# Fitting a nanobody to a cystatin-B-like protein

The site considered here, on cystatin-B-like isoform X1 from *Mobula hypostoma*, mixes nonpolar side chains with charges and exposed backbone. A binder must cover the greasy parts while repaying the polar groups for the water they lose. All structures and outcomes below are computational predictions, and none has been measured.

Target sequence, possibly one domain of the protein: MEGQTGTEQIVGGLSSPKKANGDIQAIVELMSSACSVKPAVEKDMDMKLKEYDAKLYCTQVVAGTMYYIKIHIGPGDECIHVKIFIPLPNLGQDTCFGGTQKHKKLSDPIIGF

Starting nanobody: QVQLQESGGGLVQAGGSLRLSCAASGSTYVTMQPGWYRQAPGKEREFVAGILPLDELLYADSVKGRFTISRDNDTVYLQMNSLKPEDTAVYYCAAQFINRRKRKTDEDYWGQGTQVTVSS

Computed backbone of the complex, before any changes:
Amino acid sequence: MEGQTGTEQIVGGLSSPKKANGDIQAIVELMSSACSVKPAVEKDMDMKLKEYDAKLYCTQVVAGTMYYIKIHIGPGDECIHVKIFIPLPNLGQDTCFGGTQKHKKLSDPIIGF
Amino acid sequence: QVQLQESGGGLVQAGGSLRLSCAASGSTYVTMQPGWYRQAPGKEREFVAGILPLDELLYADSVKGRFTISRDNDTVYLQMNSLKPEDTAVYYCAAQFINRRKRKTDEDYWGQGTQVTVSS
């Protein structure tokens, strides 16, 4: 029944933020032959991450879904925002890590990049 | 092991309706971006309708206003109204499954297909 309820989504922009759940945590920890997300984030940051807990996310509709995910990584309030593309099944494309915004606080808004 | 099984296809006259169902098995997985695709003879497989995160619905232009996708737990439906001969195709459901212990993108899953034939 919930599938008939419209979702408020700004066309060409980001959705309203939602709390991350186990599914979002699985996305930020995805490991594949083409893309391993956490290692790619660590490479982009040039450091290993001991804490790595997804907190909030926004989506953007493309030929699939672009995720912008707030990940808590440090003591207190330190977060990063990561961008991950999950294409529709029929495109022959793989999930792509698209970059990291560093030095975010838990309260900082998620903005597309 | 995840399997997708389509049902509900068949022969129908133009202007008629059909409802396709896609059932998923494998309760340890979370279904992402489930959707319907179709392939007409001699053509490439094309996207028909999908459910994206946050219940966003996406339709190919050729089916907007005629087809409605919906979902109930692990079953995805495609209501096809005002069918045209051009809708004749094998219809496939597809989805991505997340397993927290395995790579998701290497496991796009497709059903075996169900034939829809729309006669003039």

Residues are numbered sequentially along each chain, not by an antibody scheme. Initially, the nanobody's first binding loop, CDR1, reaches the target's helix and strands. CDR2 lies near target Val61 and Lys18, while CDR3 spans the helix and, with framework residues, covers target Pro89. Every replacement is in the binder, and each variant is compared with the incumbent, the best design so far.

## 1. Positions 104 and 105

Changing lysine 104 to asparagine and threonine 105 to serine, both in CDR3, gives a predicted gain. Lys104 has no steady partner, whereas Asn104 rests against target Ala26 and Leu30. Position 105 only grazes the target in either form. Binder Asp106 gains contact with target Leu30 and a hydrogen bond to Thr95, while binder Gln96 loses its hold on target Pro87 and Pro89. The loop may fit better at the helix end, but neither replacement can be credited alone. Both are carried forward.

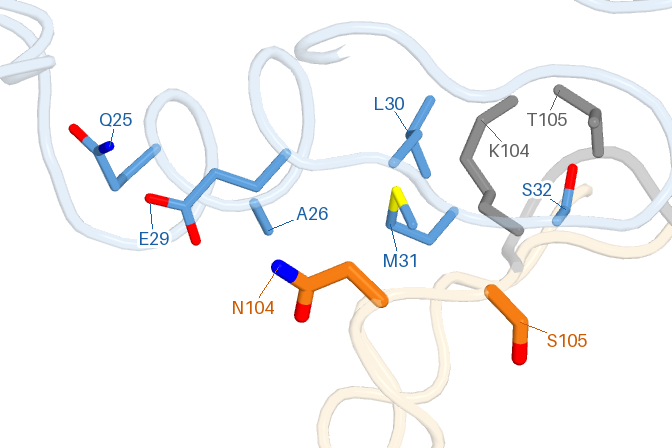
Lysine 104 to asparagine and threonine 105 to serine near target Ala26, Leu30 and Met31, with the old binder laid onto the new pose, old side chains gray, new ones orange and target residues blue. Dashes in these pictures mark polar contacts in a single prediction; the text goes by what most predictions agree on, which may be fewer bonds.

## 2. Position 30

Valine 30 to arginine, in CDR1, is computed to be strongly unfavorable. Val30 touches target Asp23, a plausible partner for a positive charge, yet the variant has no reliably modelled pose. Contacts therefore cannot explain the loss, and valine stays.

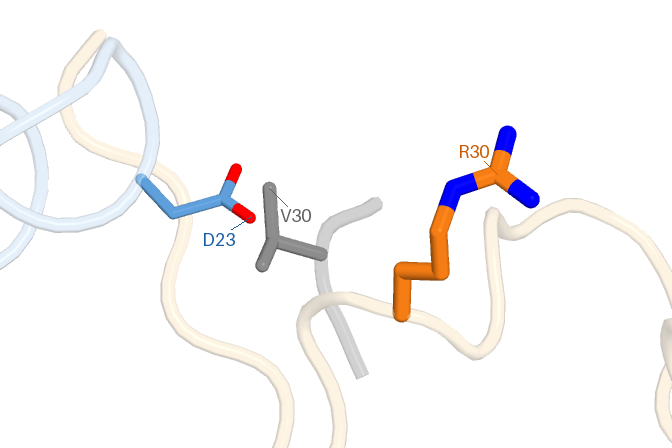
Valine 30 to arginine near target Asp23, with the variant laid onto the earlier design's pose.

## 3. Position 54

Leucine 54 to aspartate, in CDR2, is predicted to diminish binding. Both residues lie against target Lys18, and aspartate adds a salt bridge to it. An exposed ion pair may not repay the cost of shedding water and giving up leucine's nonpolar surface. Leucine is retained.

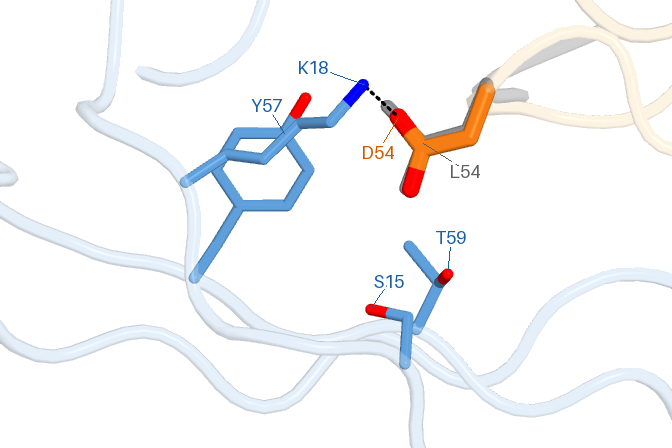
Leucine 54 to aspartate beside target Lys18, Tyr57 and Thr59.

## 4. Position 58

Changing leucine 58 to tyrosine, in CDR2, brings a large predicted loss. Leu58 makes a hydrophobic contact with Val61 on a target strand. The tyrosine variant cannot be placed with confidence, so crowding by the ring is only a possible cause. The incumbent stands.

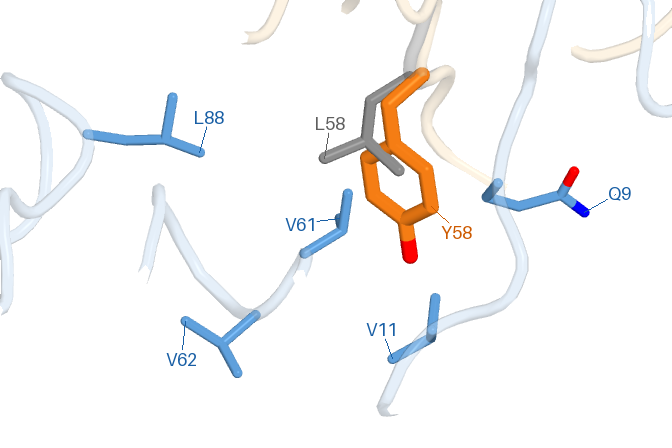
Leucine 58 to tyrosine near target Val61 and Leu88, with the variant laid onto the earlier design's pose.

## 5. Position 33

Glutamine 33 to phenylalanine, in CDR1, is predicted to destabilize the complex severely. Gln33 hydrogen-bonds to the backbone of target Thr65, Ile86 and Pro87, and to the Thr65 side chain. Phenylalanine cannot supply such bonds, which may be why no credible pose emerges. Glutamine stays.

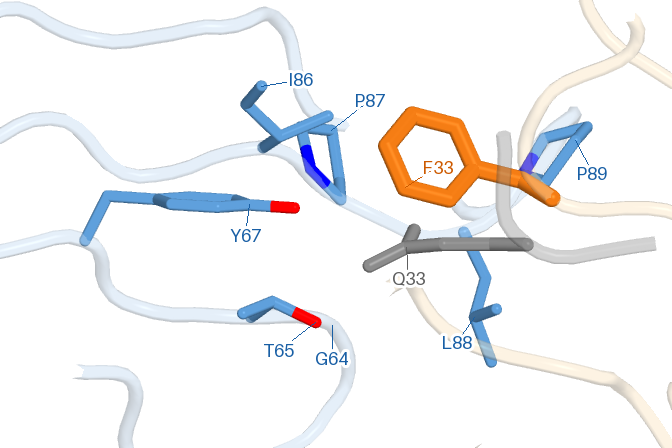
Glutamine 33 to phenylalanine among target Thr65, Ile86 and Pro87.

## 6. Position 106

With aspartate 106 changed to valine, in CDR3, the modelled interaction gets stronger. Valine gives up hydrogen bonds to target Ser32 and Thr95 but keeps the contact with Leu30, a nonpolar neighbor that probably suits it better than a carboxylate.

The effects spread. Binder Gln96 regains its contact with target Pro89 and its bond to the Pro87 backbone, and binder Asn104 pairs backbone to backbone with target Met31. Binder Met32 and Ile98 lose contact with target Ile27 and Leu30, respectively. This variant becomes the incumbent.

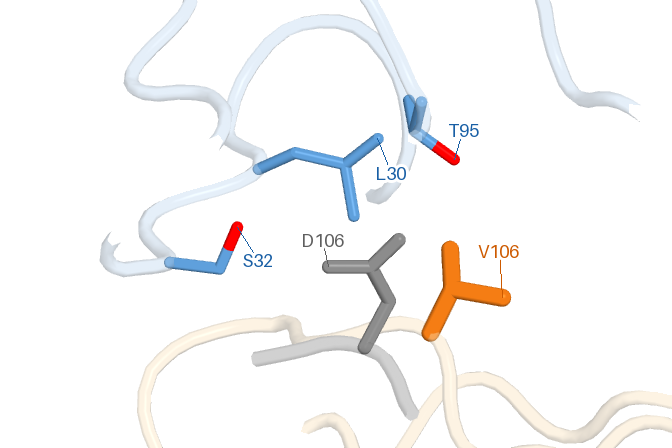
Aspartate 106 to valine beside target Leu30, Ser32 and Thr95.

## 7. Position 33

Glutamine 33 to leucine is computed to be highly unfavorable, and its pose is uncertain. Leucine is close to glutamine in size but cannot reproduce its hydrogen bonds to target Thr65, Ile86 and Pro87. That suggests filling the space is not enough. The replacement is dropped.

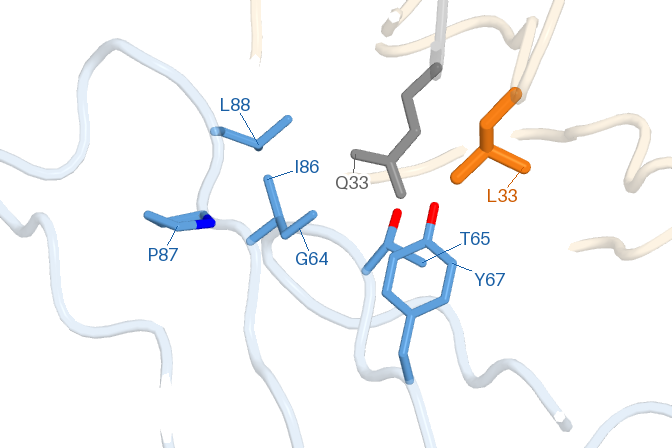
Glutamine 33 to leucine near target Thr65, Ile86 and Pro87.

## 8. Positions 96 and 100

Together, glutamine 96 to aspartate and arginine 100 to leucine, in CDR3, give a predicted loss. Asp96 still meets target Pro89 but lacks the donor needed to bond to the Pro87 carbonyl. Leu100 forfeits arginine's salt bridge to target Asp23 and its contact with Gly22, and only brushes Ala26. Either change could be responsible, and neither is kept.

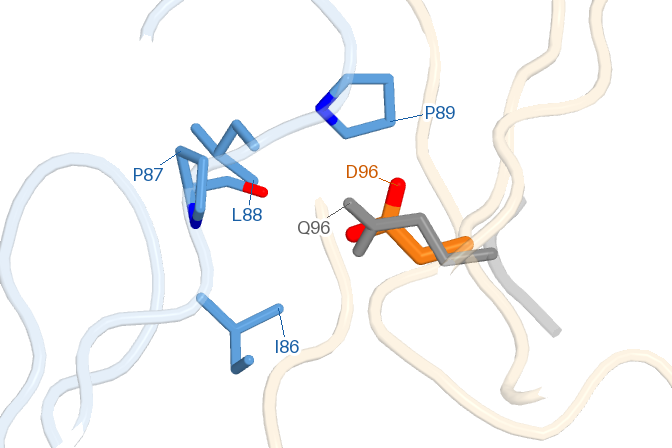
Glutamine 96 to aspartate, one of the paired replacements, beside target Pro87 and Pro89.

## 9. Position 33

Glutamine 33 to histidine leaves predicted binding essentially unchanged. Histidine loses the bonds to the target backbone but keeps one to Thr65 and nestles against target Gly64, Ile86 and Leu88. Elsewhere, binder Asn104 slips off target Ala26. A polar ring can apparently trade some hydrogen bonding for packing. With no clear gain, glutamine remains.

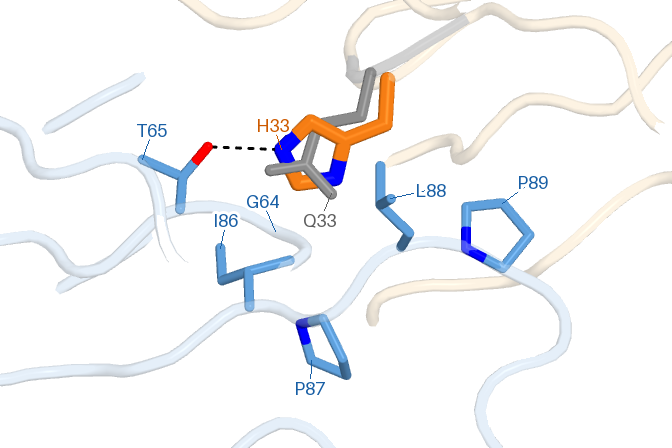
Glutamine 33 to histidine among target Gly64, Thr65, Ile86 and Leu88.

## 10. Position 54

When leucine 54 is changed to proline, the modelled interaction gets weaker. Proline still touches target Lys18, and binder Leu52 gains contact with target Gly64, so no lost contact explains the result. Like aspartate, proline offers less nonpolar reach than leucine, and it may also constrain the loop. It is not adopted.

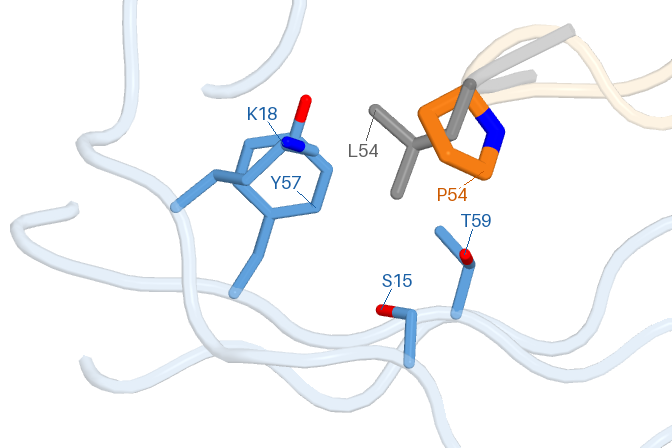
Leucine 54 to proline near target Lys18, Tyr57 and Thr59.

## 11. Position 104

Asparagine 104 to methionine is computed to be about neutral. Both residues lie along target Ala26, Glu29 and Leu30 and make the same backbone hydrogen bond with Met31. That bond needs no particular side chain, which may explain the tolerance. Asparagine is retained.

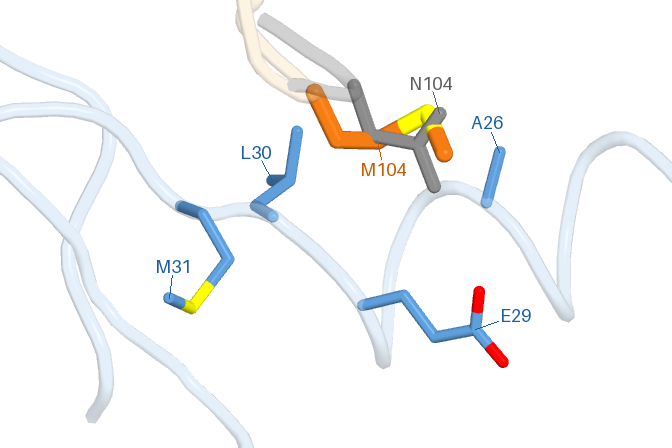
Asparagine 104 to methionine along target Ala26, Glu29, Leu30 and Met31.

## 12. Position 52

Leucine 52 to tyrosine, in CDR2, is predicted to destabilize the complex. Tyrosine keeps the contact with target Val61, reaches Gly64 and Leu88, and hydrogen-bonds to the Gly64 backbone. Binder Gln33 and Pro53 also pick up target Gly64 and Thr59, respectively. These added contacts do not account for the loss, although the larger ring may fit with strain. Leucine stays.

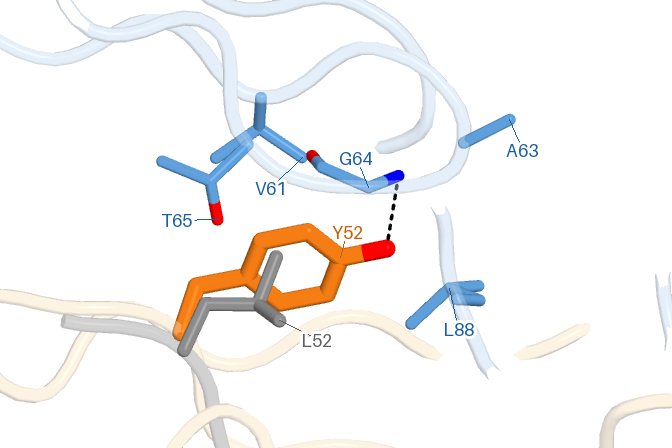
Leucine 52 to tyrosine beside target Val61, Gly64 and Leu88.

## 13. Positions 53 and 103

Changing proline 53 to alanine in CDR2 and arginine 103 to histidine in CDR3 has little predicted effect. Ala53 keeps proline's contact with target Thr65 and adds Thr59 and Tyr67. His103 still touches target Met31 but loses the backbone hydrogen bond to it. Binder Gln33 and Leu54 gain contact with target Gly64 and Thr59, respectively. The replacements may each be harmless or may offset one another, and neither is carried forward.

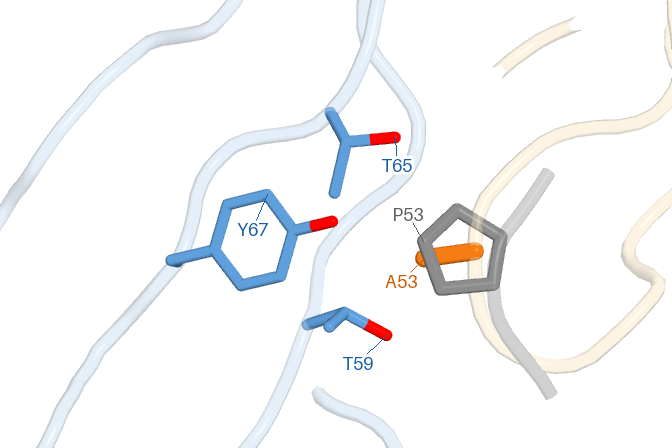
Proline 53 to alanine, one of the paired replacements, near target Thr59, Thr65 and Tyr67.

## 14. Position 33

Glutamine 33 to arginine is predicted to diminish binding sharply, and no dependable pose is found. Arginine can donate hydrogen bonds, but it may be too long and too highly charged for glutamine's place between target Thr65, Ile86 and Pro87. The incumbent is unchanged.

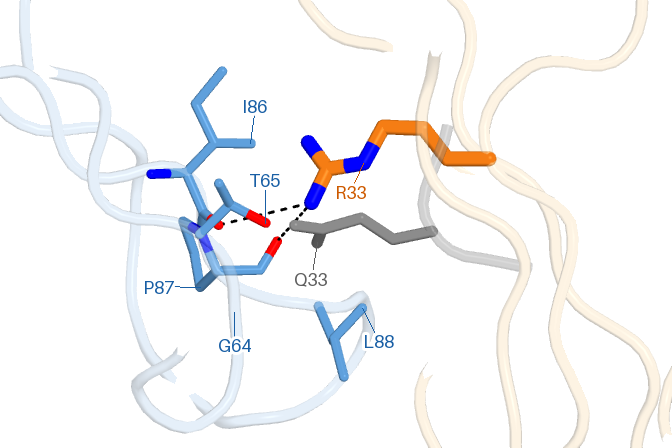
Glutamine 33 to arginine near target Thr65, Ile86 and Pro87.

## 15. Positions 58 and 105

The combination of leucine 58 to methionine and serine 105 to isoleucine is computed to be unfavorable. Met58 merely skims target Val61 and Leu88, where leucine sits firmly against Val61. Ile105 meets target Ser32, whereas serine grazes Leu30. Looser packing at Val61 is a plausible cause, but the pairing prevents a firm assignment. Both are discarded.

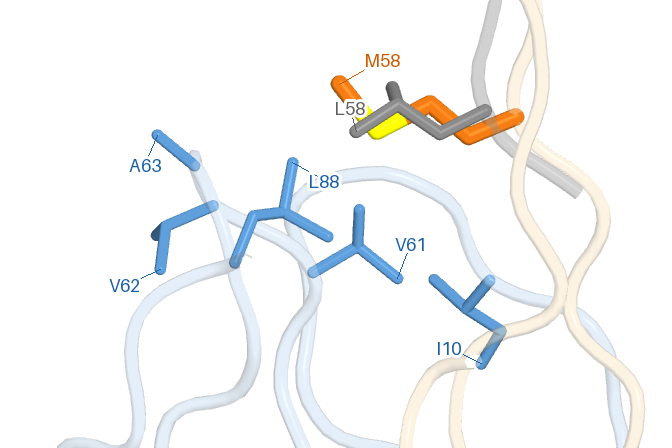
Leucine 58 to methionine, one of the paired replacements, near target Val61 and Leu88.

## 16. Position 53

Proline 53 to aspartate produces a predicted loss. Aspartate leaves target Thr65, touches Thr59 and Tyr67, and hydrogen-bonds to Tyr57, while binder Gln33 gains contact with target Leu88. Since alanine is tolerated in the paired variant, placing a charge against these uncharged strand residues seems a likelier problem than losing the proline ring. Proline remains.

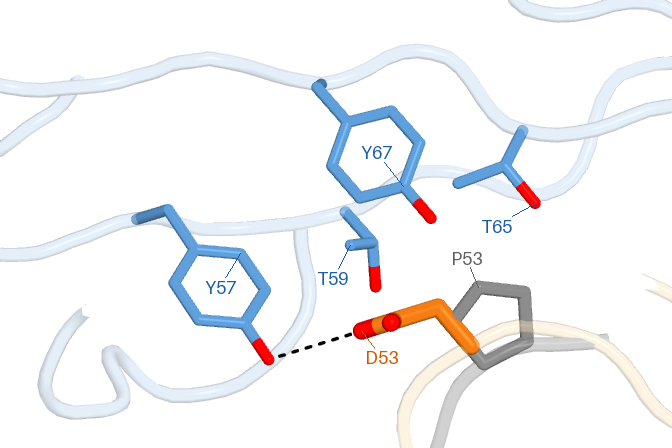
Proline 53 to aspartate among target Tyr57, Thr59, Thr65 and Tyr67.

## 17. Position 30

Valine 30 to arginine, now made in a binder carrying Val106, is predicted to boost binding. Arg30 keeps valine's contact with target Asp23 and adds a salt bridge, which probably underlies the gain. The replacement is carried forward.

Variant 2 differs from this one only in having Asp106. Valine there may settle the pose enough for the ion pair to form, though the reversal could also reflect uncertainty in the predictions.

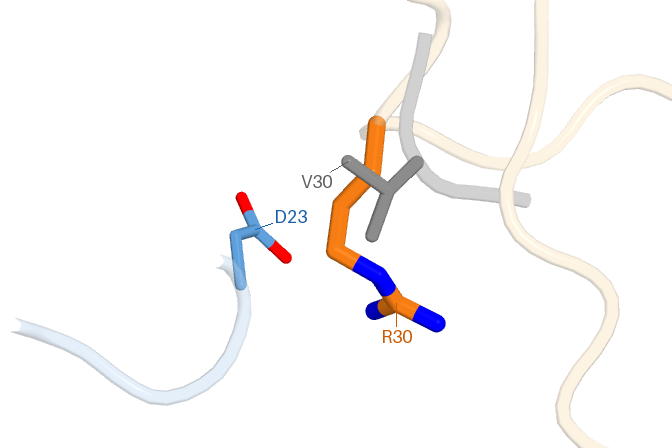
Valine 30 to arginine beside target Asp23.

## 18. Position 52

With leucine 52 changed to asparagine, the modelled interaction gets much weaker, and the binder has no well-defined placement. A short polar amide is presumably a poor substitute for leucine against target Val61. Taken with the tyrosine variant, this suggests that both shape and nonpolar character matter. Leucine is kept.

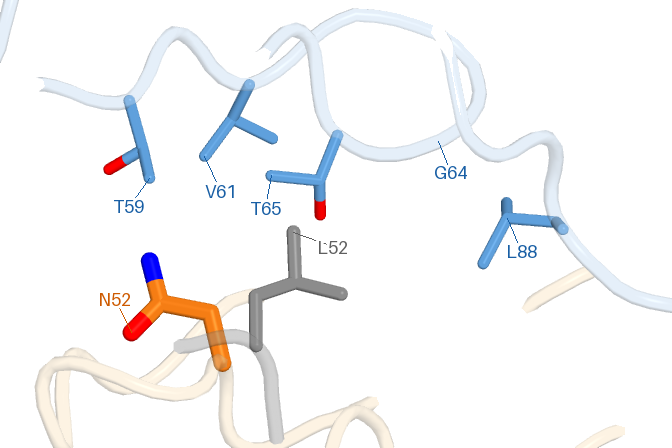
Leucine 52 to asparagine near target Val61, Gly64 and Leu88.

## The resulting design

The best design is variant 17, which carries Arg30, Asn104, Ser105 and Val106. Its predicted gain over the starting nanobody is large, although the modelled interface is only moderately certain.

Final sequence: QVQLQESGGGLVQAGGSLRLSCAASGSTYRTMQPGWYRQAPGKEREFVAGILPLDELLYADSVKGRFTISRDNDTVYLQMNSLKPEDTAVYYCAAQFINRRKRNSVEDYWGQGTQVTVSS

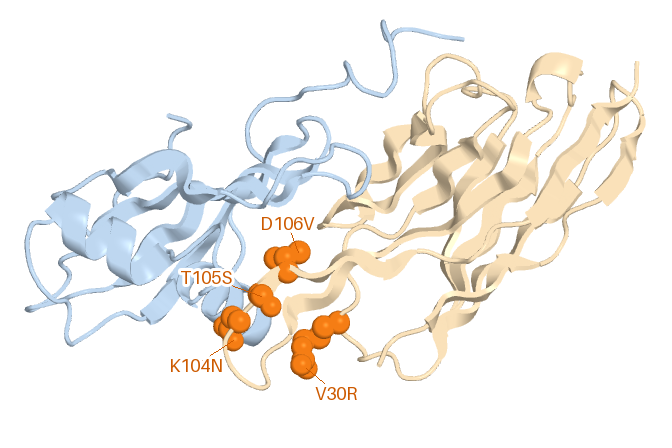
The whole final complex, with the target pale blue, the binder pale orange and side chains that differ from the start shown as orange spheres.

## What this target wants from a binder

At the target's strands, the predictions favor a compact hydrogen-bonding residue at binder position 33: glutamine, or equally histidine, but not phenylalanine, leucine or arginine. They favor leucines at 52 and 58 against target Val61, leucine at 54 beside target Lys18, and a small uncharged residue at 53.

At the helix, they favor arginine at binder position 30, provided Val106 is present, joining binder Arg100 at target Asp23. Nonpolar Val106 suits target Leu30, while position 104 accepts asparagine or methionine with its backbone paired to target Met31. Binder Gln96 bonds to the target's Pro87 backbone, though its contribution is not isolated. Binder Tyr37, Phe47, Ala94, Asp108 and Trp110 cover the target's Leu88 to Asn90 loop and remain untested.

The predictions disfavor aspartate at 53 or 54, proline at 54, tyrosine at 52 or 58, and asparagine at 52. On this surface, an added hydrogen bond or salt bridge is no assurance of a predicted gain, particularly when it displaces a well-fitted nonpolar side chain.